Q: An isoleucine on a loop of the target, the nucleoside diphosphate kinase regulator, rests against the first helix of a 70-residue minibinder.

The target sequence is: MSPNPSTRLPRITVTEPEFESLSRLANAALETLPDVAEELLHELERARIVSEKAAKPDVVRMNSTVLYRQEGGTERRVTLVYPAEADISEGRVSIMTPIGTALIGLGVGQSIAWANRAGKRQQLTVVAVDPPGGNPR

The starting binder is: SEEDDEFKLDQMEANYEMFRKNYLLASRLARRSGGGARRRLLRERATALRAMKLIRRKMKEFMRARRARQ

Co-folded model of the target and the binder:
Amino acid sequence: MSPNPSTRLPRITVTEPEFESLSRLANAALETLPDVAEELLHELERARIVSEKAAKPDVVRMNSTVLYRQEGGTERRVTLVYPAEADISEGRVSIMTPIGTALIGLGVGQSIAWANRAGKRQQLTVVAVDPPGGNPR
Amino acid sequence: SEEDDEFKLDQMEANYEMFRKNYLLASRLARRSGGGARRRLLRERATALRAMKLIRRKMKEFMRARRARQ
Repeated sequence: MSPNPSTRLPRITVTEPEFESLSRLANAALETLPDVAEELLHELERARIVSEKAAKPDVVRMNSTVLYRQEGGTERRVTLVYPAEADISEGRVSIMTPIGTALIGLGVGQSIAWANRAGKRQQLTVVAVDPPGGNPR
Repeated sequence: SEEDDEFKLDQMEANYEMFRKNYLLASRLARRSGGGARRRLLRERATALRAMKLIRRKMKEFMRARRARQ
């Protein structure tokens, strides 16, 4: 079960192009993936929208690589991508998954509750962010 | 670790299911559409099918590699 958006204190931050792309994606997914799509739309409705130049490097954006820690101490490093680019063998996680939706827009040190595959609620905390676009491939 | 493998499988399945549902929806809507809308929906369906095939192949590779580590 995804966290209730009304209990999340920090507003996520996205750029204007990200807001537009994510809004289109979430709206298109309302029929097929309603839980994830509705959660993403709720976060986008309350999001702080910034210009690309004003985007801070320590905030998770599309194509950021994120190190996060779960309750119990497990750390994972993933790159947040659009669904067609997802490939977990390369560490790329789709935004249209519970973990992907939970991570977008968080800054280093911020936490959010999410539900793992078994439905167990856990908290994750962003430990580090490598920004997108600085990476030649 | 087994926990990391479980996480990875969960992500692959979630992504596969998204494209499977997209494929089915585009198929249903294309039957009721003509012209440019039908053409667009058929392209979306083809994109979803290609994604499903790629993900299924990567899941098979992952399961084989997981078995080899046992």

How do they meet?

A: All the structures and binding outcomes here come from computation, not measurement. That isoleucine is target I88, touched by binder K8, Q11 and M12. Along the same helix, F7 lies against target R76, V78 and I99, and M18 against target L33 and P83. Salt bridges join binder D4, D10, R28 and K58 to target R76, R117, E31 and D87, respectively.

Q: Is the binder variant A14->M/A51->H harmful or helpful to the complex?

A: Helpful, by a large predicted margin, so it becomes the baseline, the best design so far. On helix 1, A14 only grazes target T97, whereas methionine packs against T97 and P98. On helix 2, A51 has no lasting contact, whereas histidine reaches target A84. Binder E13 also gains a salt bridge to target R117, while F7 loses target V78. The longer side chains probably fill empty space, though neither swap can be credited alone.

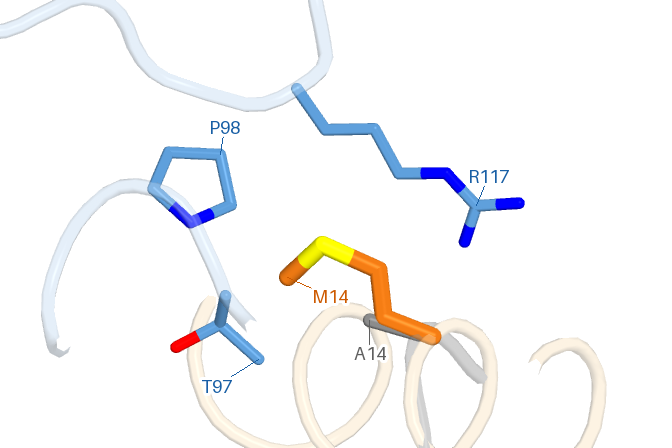
A14->M near target T97, P98 and R117, with the old side chain gray, the new one orange and target residues blue. Throughout, dashed lines are the polar contacts of just the one model drawn; the text follows the consensus of the predictions, so the two can differ.

Q: Does binding survive F7->Y intact?

A: No, it is predicted to weaken sharply, and F7 stays. The phenylalanine rests on target R76 and I99, but the tyrosine variant cannot be placed reliably. Its hydroxyl may be poorly tolerated there, though no contacts are available to confirm that.

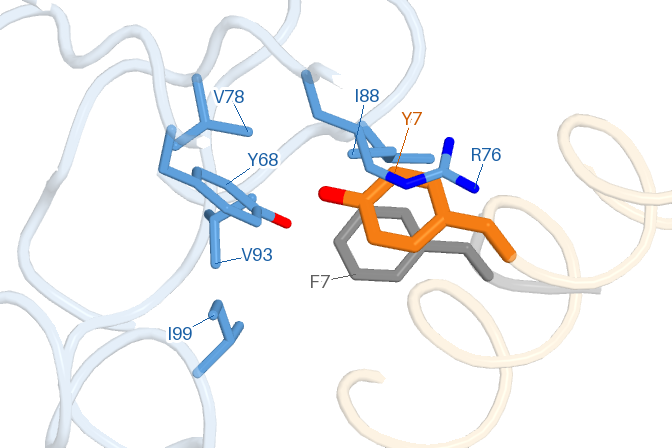
F7->Y among target Y68, R76, V78, I88, V93 and I99.

Q: Following D4->E, how does the binder compare with the baseline?

A: It is predicted to bind comparably, and D4 is kept. Either acid forms a salt bridge from helix 1 to target R76, which suggests the pairing tolerates an extra methylene. Added packing of binder E13 against target R117 brings no evident benefit.

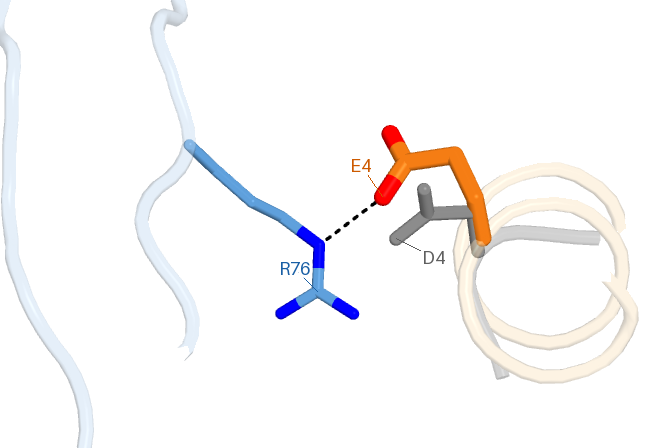
D4->E beside target R76.

Q: With E13->Q/H51->R, would the binder hold on more firmly?

A: No, less firmly in the prediction, so neither swap is kept. Neutral glutamine gives up the helix 1 salt bridge to target R117, and arginine only brushes target A84, where histidine packs. Either loss could be responsible.

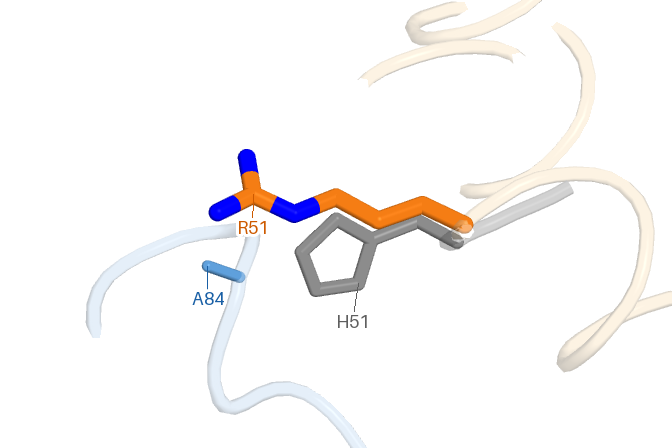
H51->R beside target A84.

Q: Does L54->R help or harm the complex?

A: It helps predicted binding and joins the baseline. L54, on helix 2, makes no consistent contact, while arginine hydrogen-bonds to the backbone of target A84 and A86. Its length and donor groups probably let it reach carbonyls that leucine cannot use.

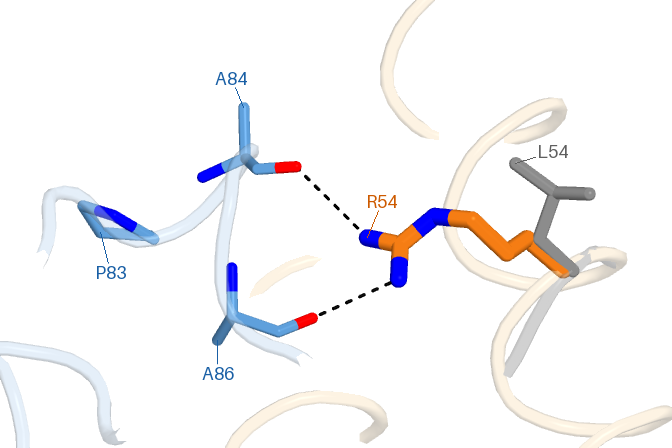
L54->R near target P83, A84 and A86.

Q: Does binding come through M18->Y intact?

A: Yes, and it is predicted to improve, so Y18 is carried forward. Both side chains sit on helix 1 against target L33, P83 and M96, so new partners do not explain the gain. A broad, rigid ring may simply cover this hydrophobic patch better.

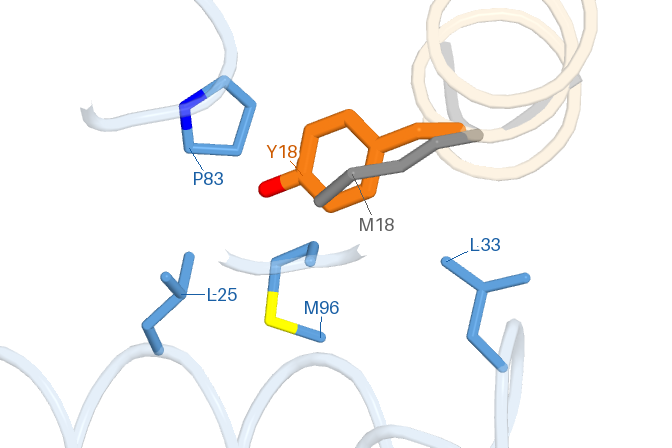
M18->Y among target L25, L33, P83 and M96.

Q: How does E3->W/K8->R compare with the baseline?

A: Its computed binding is worse, and the baseline stands. Near the start of helix 1, E3 skims target Q70, T74 and R76, while tryptophan skims only R76. Position 8 meets target I88 with either side chain. These small differences do not explain the drop or single out a swap.

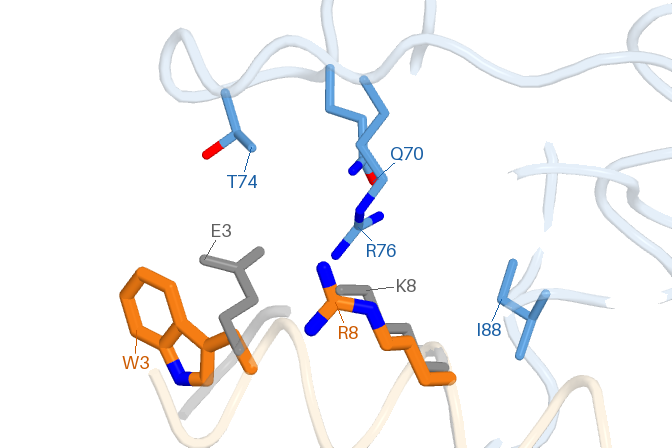
E3->W/K8->R near target Q70, T74, R76 and I88.

Q: Would N15->Y/R54->K give a firmer hold?

A: No, the modelled hold is about as firm as before, and the pair is not adopted. On helix 1, N15 hydrogen-bonds to the backbone of target P83. Tyrosine instead bonds to the backbone of target R92 and lies against A86, S94 and T97. Lysine loses the backbone bonds of R54. Elsewhere, binder F7 gains target I88 and binder F19 loses target A84. Gains and losses may be cancelling.

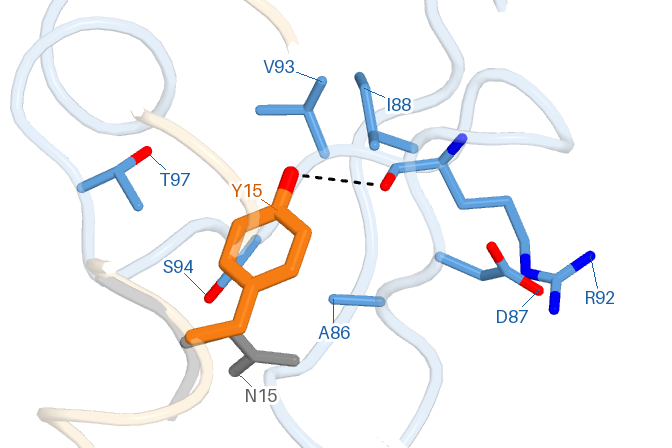
N15->Y near target A86, R92, S94 and T97.

Q: Is F19->Y/H51->A helpful or harmful?

A: Harmful, according to the prediction, so both are dropped. F19, on helix 1, packs against target P83 and A84, and tyrosine trades that for hydrogen bonds to their backbone. Alanine loses histidine's contact with target A84. Binder N15 and R54 also lose their backbone bonds, although E3 gains one with target R76. The pair seems to unsettle the arrangement around target A84.

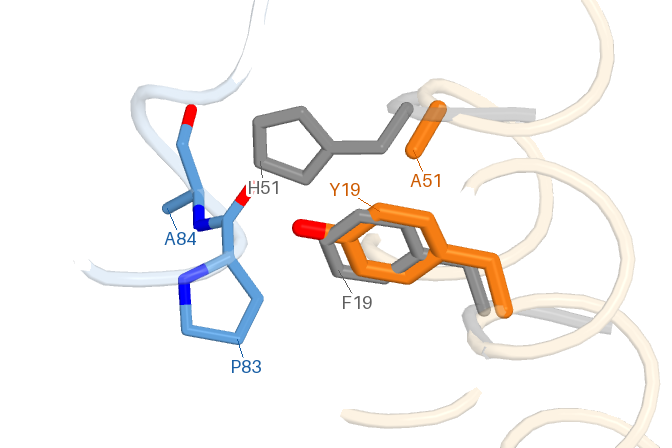
F19->Y/H51->A beside target P83 and A84.

Q: Does binding withstand F7->H?

A: No, it is expected to weaken, and F7 remains. Histidine still lies against target R76, but binder E13 loses its packing with target R117, M14 its contact with target P98, and N15 its bond to target P83. The smaller, more polar ring may shift how helix 1 sits.

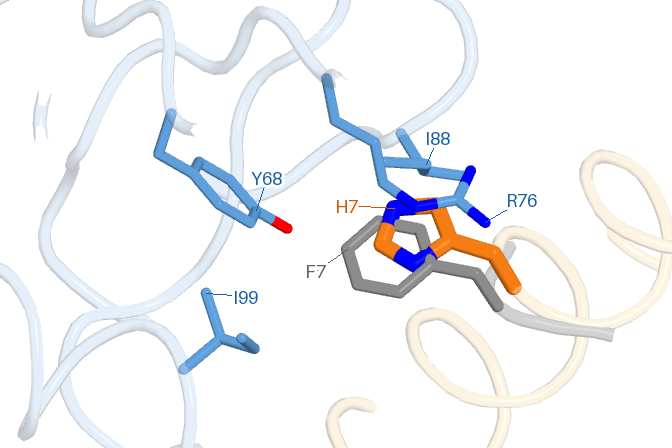
F7->H among target Y68, R76, I88 and I99.

Q: After Y18->I, where does the binder stand against the baseline?

A: It is predicted to bind far worse, so Y18 stays. Isoleucine keeps target L33 and P83 but misses M96, which both methionine and tyrosine reach. Binder N15 and R54 lose their bonds to target P83 and A84, respectively, while K58 gains one to target S89. A short, branched side chain probably cannot span the patch.

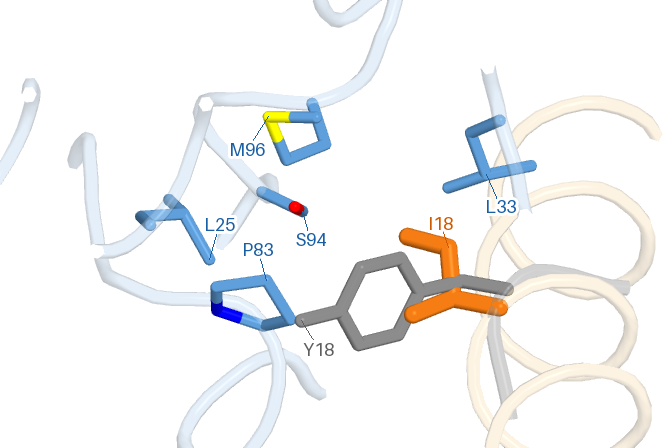
Y18->I among target L25, L33, P83, S94 and M96.

Q: Would the binder grip more tightly with N15->M?

A: No, its predicted grip is about the same, and N15 is retained. Methionine exchanges the bond to the backbone of target P83 for packing against P83, A86 and S94, while binder F19 loses target A84. That hydrogen bond therefore looks replaceable, at least when packing takes over.

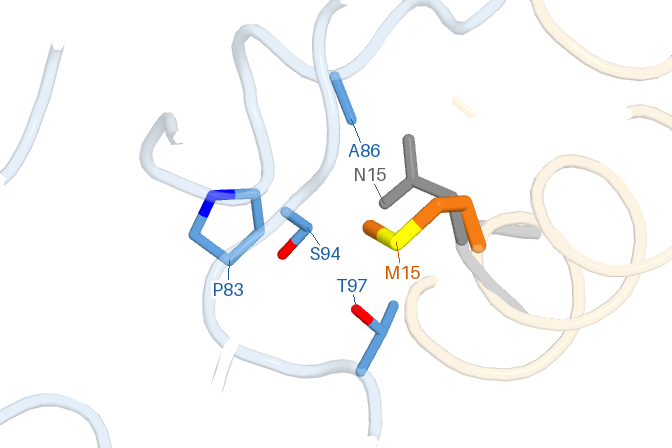
N15->M near target P83, A86, S94 and T97.

Q: Is L25->F on the binder harmful or helpful?

A: Neither, as the computed effect is roughly neutral, and leucine stays. It touches target T32 from helix 1, and phenylalanine adds target E31. The extra bulk seems to offer little at this end of the interface.

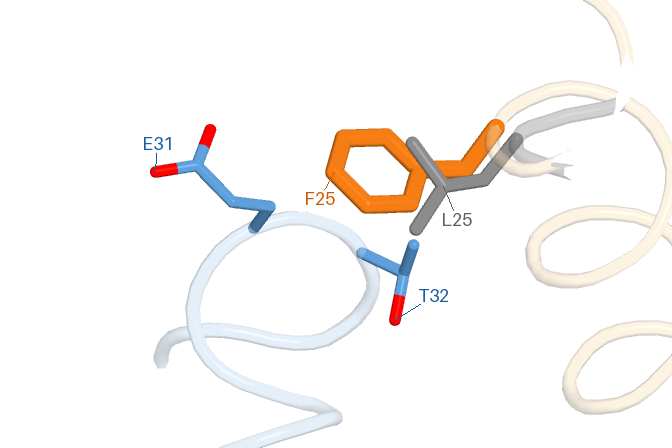
Binder L25->F beside target E31 and T32.

Q: Is binding still intact after K8->H/K58->E?

A: No, it weakens in the prediction, and the baseline is unchanged. Histidine keeps lysine's contact with target I88. On helix 2, however, the K58 salt bridge to target D87 gives way to neighbouring negative charges. Repulsion is the likely cause, though a cost at position 8 cannot be excluded.

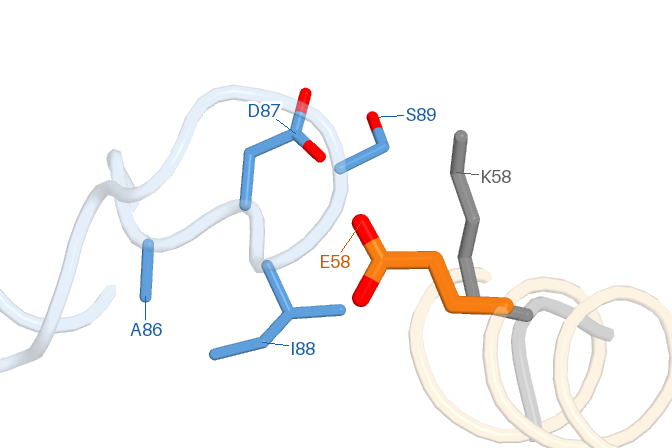
K58->E near target A86, D87, I88 and S89.

Q: How does F19->N/L25->Q fare against the baseline?

A: Its predicted binding is worse, so neither is kept. Asparagine loses the ring's packing against target P83 and A84, and binder N15 and R54 lose their bonds to those residues. Glutamine keeps target T32 and adds a hydrogen bond to E31, while binder E3 and R54 gain salt bridges to target R76 and D87. The losses around position 19 plausibly outweigh these polar gains, but the swaps are not separated.

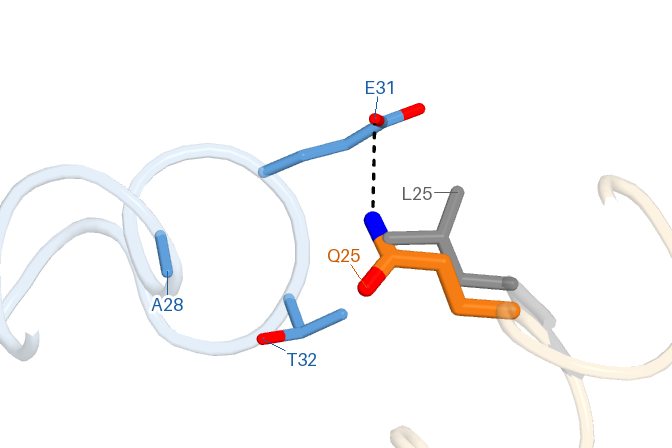
Binder L25->Q near target A28, E31 and T32.

Q: Would F7->D make the binder hold more firmly?

A: No, far less firmly as modelled, and F7 stays. Aspartate keeps the contact with target R76 and even forms a salt bridge with it, while binder N15 loses its bond to target P83. Taken with tyrosine and histidine, this suggests that position 7 prefers a nonpolar side chain despite the nearby charge.

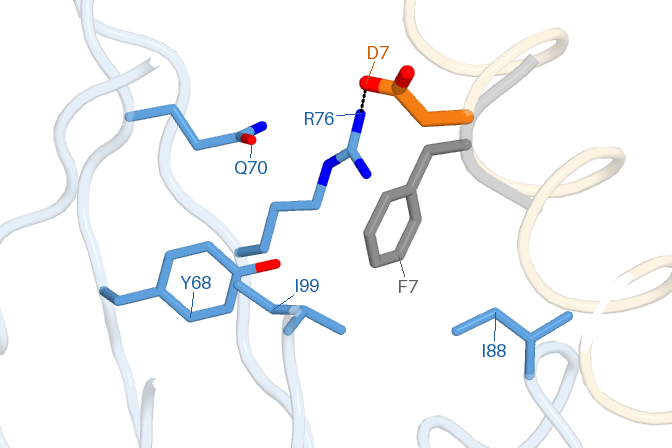
F7->D among target Y68, Q70, R76, I88 and I99.

Q: Which design comes out best overall?

A: The one carrying A14->M/M18->Y/A51->H/L54->R. It is predicted to bind far better than the start, with a confidently modelled interface.

Its sequence is: SEEDDEFKLDQMEMNYEYFRKNYLLASRLARRSGGGARRRLLRERATALRHMKRIRRKMKEFMRARRARQ

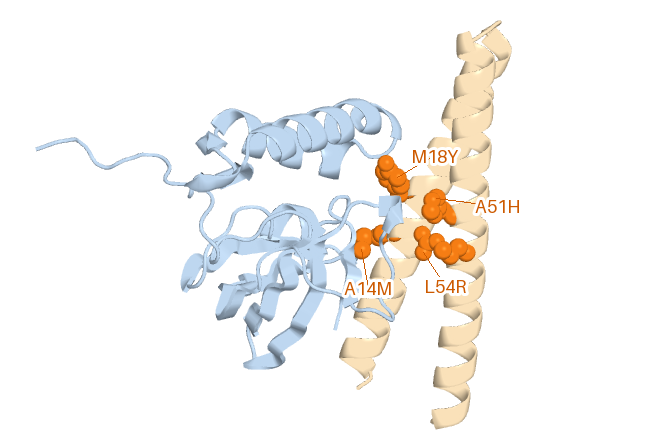
The whole final complex, with the target pale blue, the binder pale orange and side chains that differ from the start as orange spheres.

Q: What does this target want from a binder?

A: On helix 1, the predictions favor phenylalanine at 7 against target R76, and tyrosine at 18 across target L33, P83 and M96. On helix 2, they favor arginine at 54, bonding to the backbone of target A84 and A86. Paired swaps give less certain support to binder M14 on target T97 and P98, binder F19 and H51 around target A84, and salt bridges from binder E13 and K58 to target R117 and D87.

Binder positions 4, 15 and 25 appear to allow some freedom. The predictions argue against polar groups at 7, a short branched residue at 18 and, probably, an acid facing target D87. They favor preserving well-fitted nonpolar packing and adding polar contacts where that packing is left undisturbed.